Q: What chemical problem does this site pose for a binder?

A: The target is a DUF7907 domain-containing protein from Xylariales. The site mixes aromatic side chains on strands with basic and acidic ones on loops, so a binder has to cover nonpolar surface while giving nearby charges either a partner or access to water. The structures and binding effects described here may be plausible, but all are computed, not measured.

Q: The target sequence is: MYAIIATTLALTGAAVAAPAATIKARAEQFGLHAFSTGGKLQYWAVVNAHIGAGQNALQIQRPAAYQSDPAYLNNTELFFDLGTEYPWGVAIPEVPAGTVAQVTSKPGDGAVATGFAVADEKLTYNGSPDGFWACPVQDVFTLFYGQNPDAANLPSDECLPITLQASA

The starting nanobody is: QVQLQESGGGLVQPGGSLRLSCAASGSISNIDARGWYRQTPGNQRELVATIFAPGPTKYADSLKGRFTISRENAENTVYLQMNSLKPEDTAIYYCKYEVEITLFEDEDYWGQGTQVTVSS

In silico complex, binder last:
């Protein structure tokens, strides 16, 4: 909270001496929850899980046991607030036509995908809520992305097409 | 063996209200969602309302604002408050509890249904 003046007593900086990550995390936060086209997944929570090398998988976990990690947008980049000193940005590697790629999150200075938005309470990527998939990885549904993949190119025949609800 | 039983249906005049209850006859843990569906003759069951384990609700678009789903915290129960009832709400109402046992195995429990009739 600041007075008014271009005061060199910058102790009155942007509302407190909060950590920079906390100030950045003041963006509106929302949960992400998966809904499958066939109805099997209903309101399943998106949860970050470490997979090594400074990366997380985005797991899709049952609502009886899990809550979504808090997500937010910064412009068109999607982040999770995991309570660490830095934000976790969502990355989608280049996806060859007819395939899917695993969606991950990485510390804020890693490569971060652009093109995310929220429309009609759904997460969109490059203007569409379509192209998200829940695929089993070691018996846990995990988030993948790819538009119109060939069935042979899915990681599993148990993959489910999903939409991601973004809501508070 | 768990069974669901609805109650609170009956005959009501247009504009009236009913409160449906659904009770489970046993212990079910790890319930992902509880919901209400309705069915008219010759049609498929349609979603009315769902309440998910963390608390958020979802309603059929045409019913938003007239019906409210809720649950008791120490509960084998889920409720549907139906207000401003119309003749087109006449149907058999079913409760459903959804449980995911494993990634590839789930268990859905359905009640036997309760008739709601809205007529002058």
């Amino acid at each position: 909270m600041y007075a008014i003046i271009a005061t060199t007593l910058a102790l009155t900086g942007a509302a407190v001496a909060a950590p920079a990550a906390t100030i950045k995390a003041r963006a509106e936060q929302f949960g992400l929850h998966a809904f499958s086209t066939g109805g099997k997944l209903q309101y399943w929570a998106v949860v970050n899980a470490h997979i090594g090398a400074g990366q997380n998988a985005l797991q899709i976990q049952r609502p009886a046991a899990y809550q979504s990690d808090p997500a937010y947008l910064n412009n068109t980049e999607l982040f999770f607030d995991l309570g660490t000193e830095y934000p976790w940005g969502v990355a989608i590697p280049e996806v060859p036509a007819g395939t899917v790629a695993q969606v991950t999150s990485k510390p804020g200075d890693g490569a971060v995908a652009t093109g995310f938005a929220v429309a009609d309470e759904k997460l969109t990527y490059n203007g569409s809520p379509d192209g998200f998939w829940a695929c089993p990885v070691q018996d846990v549904f995990t988030l993948f992305y790819g538009q119109n993949p060939d069935a042979a190119n899915l990681p599993s025949d148990e993959c489910l097409p999903i939409t991601l609800q973004a809501s508070a | 063996q768990v069974q669901l039983q609805e109650s609170g249906g009956g005959l009501v005049q247009p504009g009236g209200s009913l409160r449906l209850s659904c009770a489970a006859s046993g212990s079910i843990s790890n319930i992902d969602a509880r919901g209400w569906y309705r069915q008219t003759p010759g049609n498929q069951r349609e979603l009315v309302a769902t309440i998910f384990a963390p608390g958020p609700t979802k309603y059929a678009d045409s019913l938003k604002g007239r019906f409210t789903i809720s649950r008791e915290n120490a509960e084998n129960t889920v409720y549907l408050q139906m207000n401003s009832l119309k003749p087109e709400d006449t149907a058999i109402y079913y409760c459903k509890y959804e449980v995911e046992i494993t990634l590839f195995e789930d268990e859905d429990y359905w009640g036997q249904g309760t008739q709601v009739t809205v007529s002058s």

With each chain numbered sequentially, rather than by an antibody scheme, how do they meet?

A: The binder's CDR1 lies against target R62, P63 and A64, and its CDR2 gathers around target Y43. CDR3 reaches target K40 and W44 and a patch around P136 and F141.

Q: The first step makes the binder substitutions I31L and L103V. What happens?

A: I31 in CDR1 only grazes target A64. L103 in CDR3 rests against target P136, D139 and F141, with a backbone hydrogen bond to K40. The pair is a predicted loss and is dropped. No reliable pose emerges, though the shorter valine may fail to span leucine's patch.

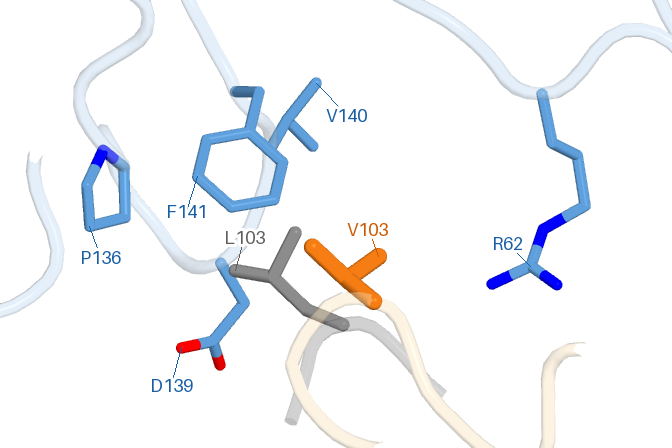
Binder L103V near target P136, D139 and F141, with the old side chain gray, the new one orange and target residues blue. These views use one predicted model apiece and draw its polar contacts as dashes; the discussion ignores those that don't recur across predictions.

Q: What about N30Q with F52L?

A: N30 in CDR1 makes a backbone hydrogen bond to target R62, and F52 in CDR2 lies against target F35, Q42 and Y43. This variant is a far poorer predicted binder than the start. Its placement is uncertain, but leucine may be an inadequate replacement for a flat ring among aromatic neighbours.

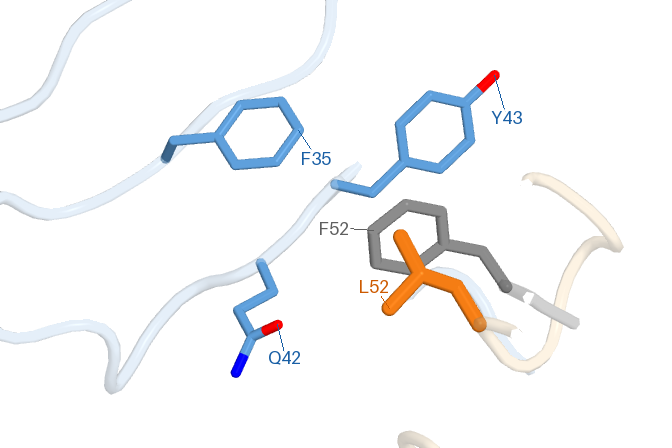
Binder F52L beside target F35, Q42 and Y43.

Q: And P56R with F104W?

A: P56 in CDR2 touches target Y43, while F104 in CDR3 meets target P136 and E158. A large predicted loss follows. There are no trustworthy new contacts to inspect; both replacements are bulkier, and arginine also removes proline's backbone restraint, so either could be responsible.

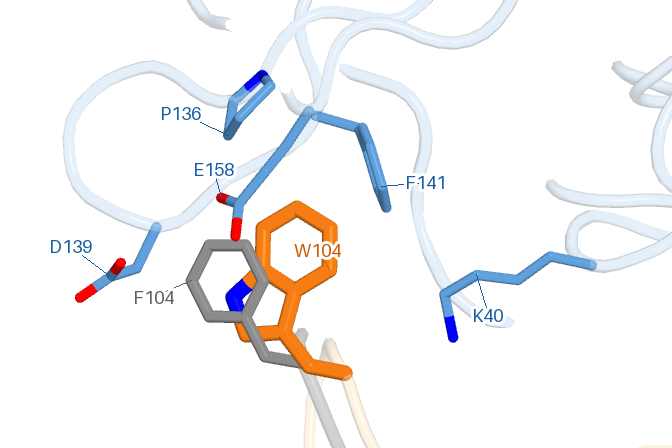
Binder F104W with target P136, F141 and E158.

Q: How do D32Q and E107Y fare?

A: D32 in CDR1 sits against target R62 and P63, forming a salt bridge with R62 and a hydrogen bond to the backbone of A64. E107 in CDR3 has no lasting contact. The result is a poorer predicted binder, with no settled pose. Glutamine can hydrogen-bond but carries no charge, so losing the salt bridge is a plausible cause.

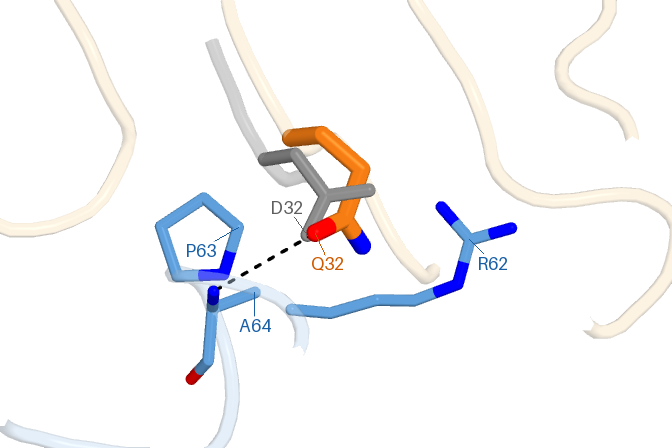
Binder D32Q beside target R62, P63 and A64.

Q: What comes of P54I with E100K?

A: P54 in CDR2 nestles against target Y43 and P63. E100 in CDR3 forms a salt bridge with target K40 and lies along W44 and R62. Together the substitutions bring a large predicted loss. The variant cannot be placed with confidence, but a lysine between two basic target residues would probably be repelled.

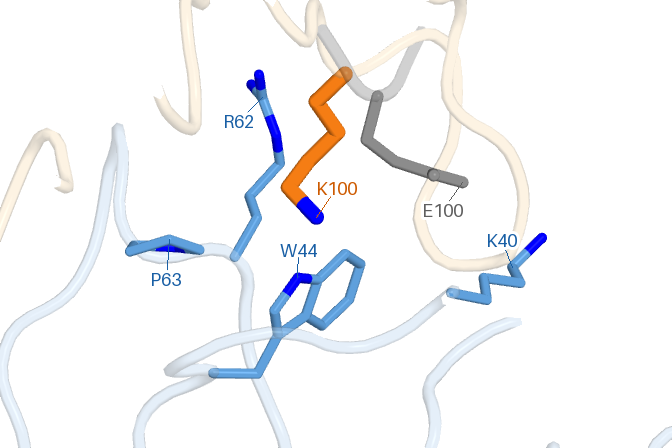
Binder E100K, laid onto the earlier design's pose, near target K40, W44 and R62.

Q: Suppose the substitutions are D32Y and F52E?

A: These replace the binder's charge partner for target R62 and its ring against target F35, Q42 and Y43. The predicted loss is large, and the binding geometry is unresolved. Tyrosine cannot supply the salt bridge, and glutamate is likely costly to bury against aromatics.

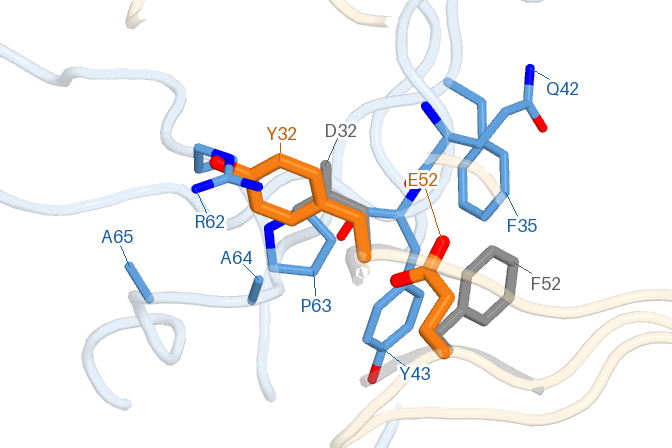
Binder D32Y and F52E, laid onto the earlier design's pose, near target F35, Y43, R62 and A64.

Q: What does N30I with F52I do?

A: Again, N30 bonds through its backbone to target R62, and F52 covers the patch around target Y43. This is a much poorer predicted binder, without a dependable pose. Isoleucine is nonpolar, so the result hints that greasiness alone is insufficient at binder position 52, although N30I could also contribute.

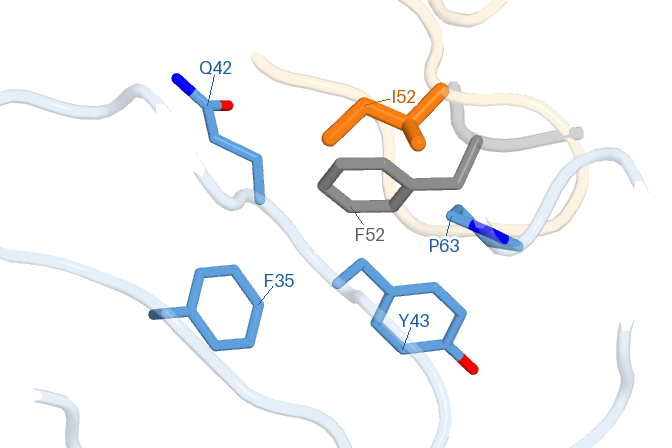
Binder F52I with target F35, Q42, Y43 and P63.

Q: And D32I together with E98T?

A: D32 makes its polar bonds to target R62 and A64, whereas E98 in CDR3 just brushes target Q42. The step gives a large predicted loss. No clear arrangement is modelled, but isoleucine's side chain can make neither of aspartate's bonds, which may account for it.

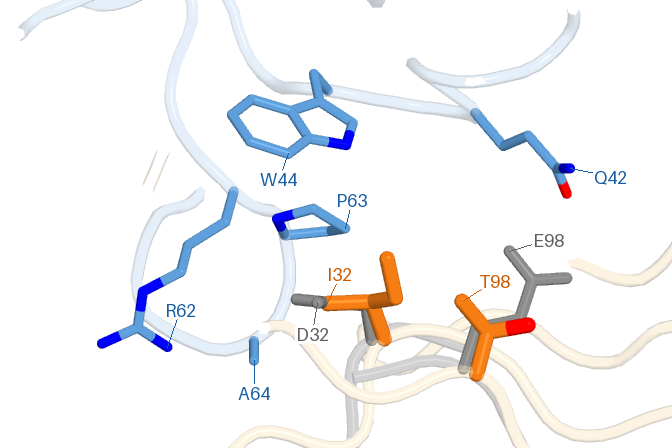
Binder D32I and E98T near target Q42, W44, R62 and A64.

Q: What if leucine goes in twice, as D32L and E100L?

A: The original acids pair with target R62 and K40, respectively. Replacing both makes a far poorer predicted binder, so the start remains the current lead. The pose is uncertain; presumably nonpolar bulk does not compensate for leaving those positive charges without their partners.

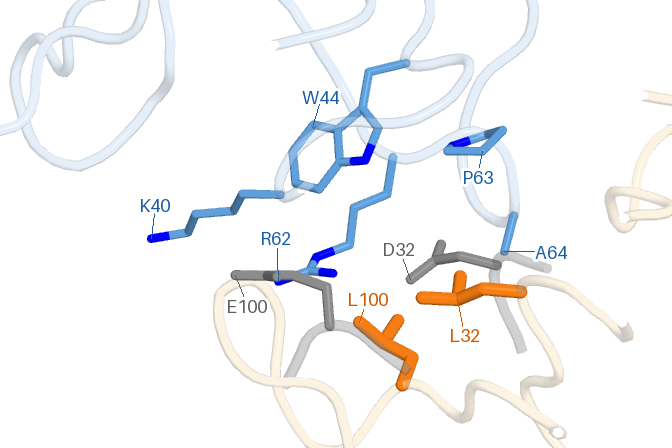
Binder D32L and E100L with target K40, W44, R62 and A64.

Q: How does N30G with T102S turn out?

A: N30 has its backbone bond to target R62, and T102 in CDR3 makes no consistent contact. This is a predicted gain, and the variant becomes the current lead. G30 keeps the bond, S102 lightly touches target K40, and binder F52 loses contact with target F35. Those contacts do not explain the gain. Glycine may let the loop adopt an easier backbone shape, but neither substitution is tested alone.

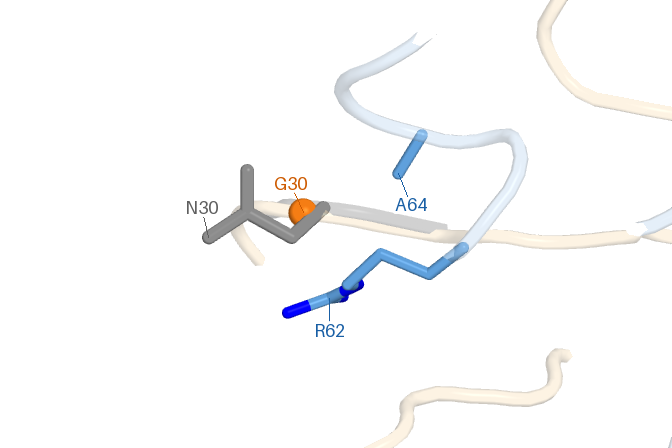
Binder N30G beside target R62 and A64.

Q: Building on that design, what do P56L and E100P do?

A: P56 touches target Y43. In the current lead, E100 pairs with target K40, lies against W44 and R62, and makes a backbone hydrogen bond to R62. The outcome is a large predicted loss, with no credible pose. Proline at binder position 100 removes both the charge and the backbone NH, and might distort CDR3.

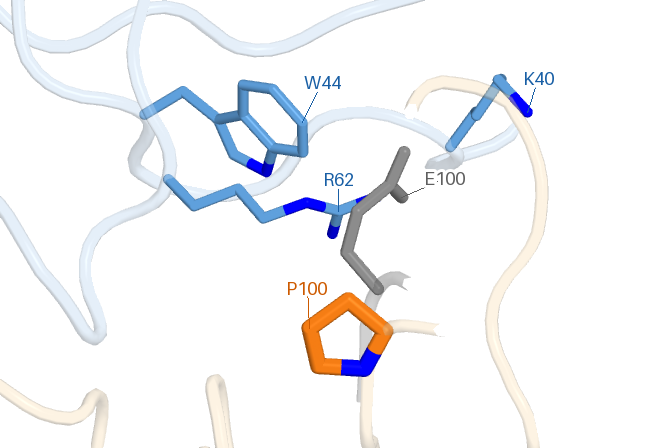
Binder E100P near target K40, W44 and R62.

Q: What about D32V with F52L?

A: D32 engages target R62, P63 and A64, and F52 now rests on target Q42 and Y43. The variant is a much poorer predicted binder than the current lead. Its contacts cannot be assigned, but the result fits a need for the acid, the ring or both.

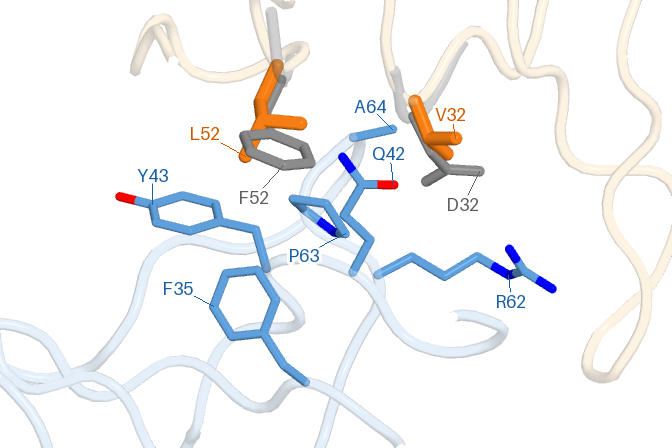
Binder D32V and F52L with target Q42, Y43, R62 and A64.

Q: And L103G with D106M?

A: L103 covers target P136, D139, V140 and F141 and bonds through its backbone to K40. In the current lead, D106 in CDR3 forms a salt bridge with that same lysine. The pair brings a predicted loss and is not kept. G103 scarcely reaches target D139, and M106 settles against target W44. Binder E100 shifts its salt bridge from target K40 to R62 and loses its backbone bond to R62. Binder F52 regains target F35, and binder E98 hydrogen-bonds to target Q42, but these additions apparently cannot offset an uncovered patch and a lysine stripped of its partners.

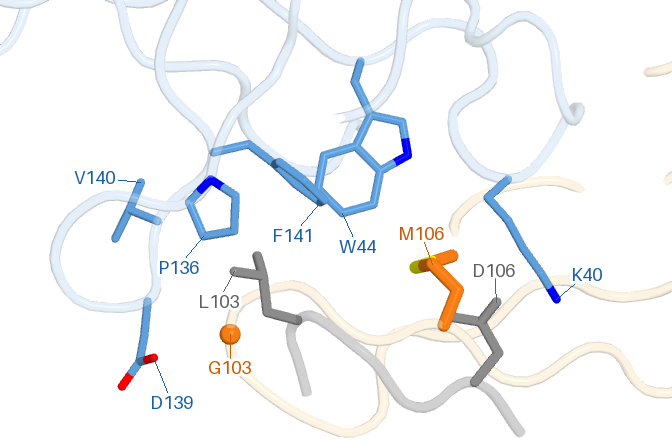
Binder L103G and D106M near target K40, W44, P136, D139 and F141.

Q: What follows from E98R and D106E?

A: E98 has no persistent contact in the current lead, and D106 pairs with target K40. This variant is a better predicted binder and takes over as the current lead. R98 hydrogen-bonds to the backbone of target G39, E106 keeps the salt bridge, and binder F104 picks up target F141. Arginine's long, hydrogen-donating side chain suits a backbone carbonyl, and glutamate may reach the lysine more comfortably, though the credit cannot be divided.

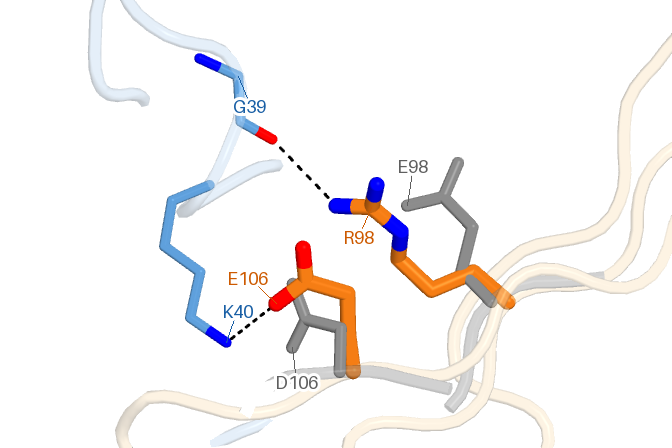
Binder E98R and D106E beside target G39 and K40.

Q: How do S102L and L103I fare?

A: S102 grazes target K40, while L103 has its backbone bond to that lysine and spans the patch at target P136, D139, V140 and F141. The predicted loss is large, and the current lead stands. L102 finds no stable contact, and I103 retains only target D139. Isoleucine branches closer to the backbone than leucine, which may spoil the fit, although the added bulk next door could also move the loop.

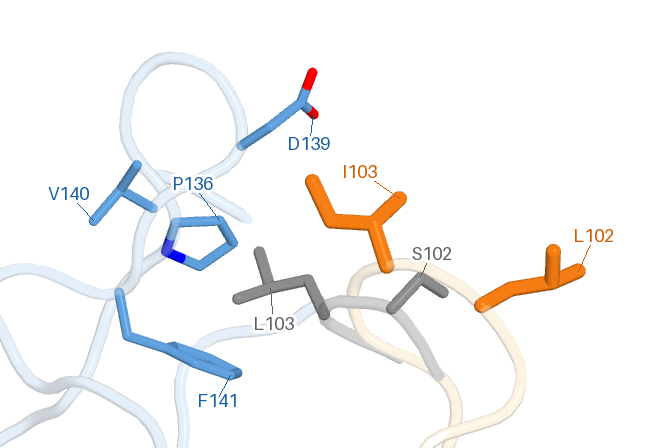
Binder S102L and L103I with target P136, D139, V140 and F141.

Q: Which design comes out best overall?

A: The one carrying N30G, E98R, T102S and D106E. It is a far better predicted binder than the start, and its modelled interface is moderately confident.

Its sequence is: QVQLQESGGGLVQPGGSLRLSCAASGSISGIDARGWYRQTPGNQRELVATIFAPGPTKYADSLKGRFTISRENAENTVYLQMNSLKPEDTAIYYCKYRVEISLFEEEDYWGQGTQVTVSS

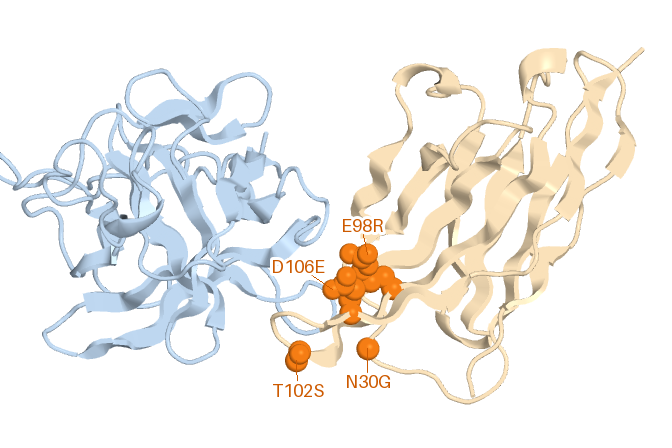
The whole final complex, with the target pale blue, the binder pale orange and the side chains that differ from the start as orange spheres.

Q: So what does this target want from a binder?

A: The predictions favor acids facing its basic loop residues: binder D32 for target R62, and binder E100 and E106 for target K40. They also favor closely fitting nonpolar side chains. In CDR2, the F52 ring and prolines P54 and P56 surround target Y43; in CDR3, L103 and F104 cover target P136 and F141. Around this core, the preferred binder has small residues at 30 and 102 and an arginine at 98 that reaches the backbone of target G39.

Every step changes two residues, so preferences at single positions remain inferences. With that limit, the predictions argue against neutralizing or reversing the binder's salt-bridging acids, exchanging F52 for an aliphatic or acidic side chain, or replacing the CDR2 prolines with larger residues. At binder position 103 they favor keeping leucine over a shorter or differently branched side chain.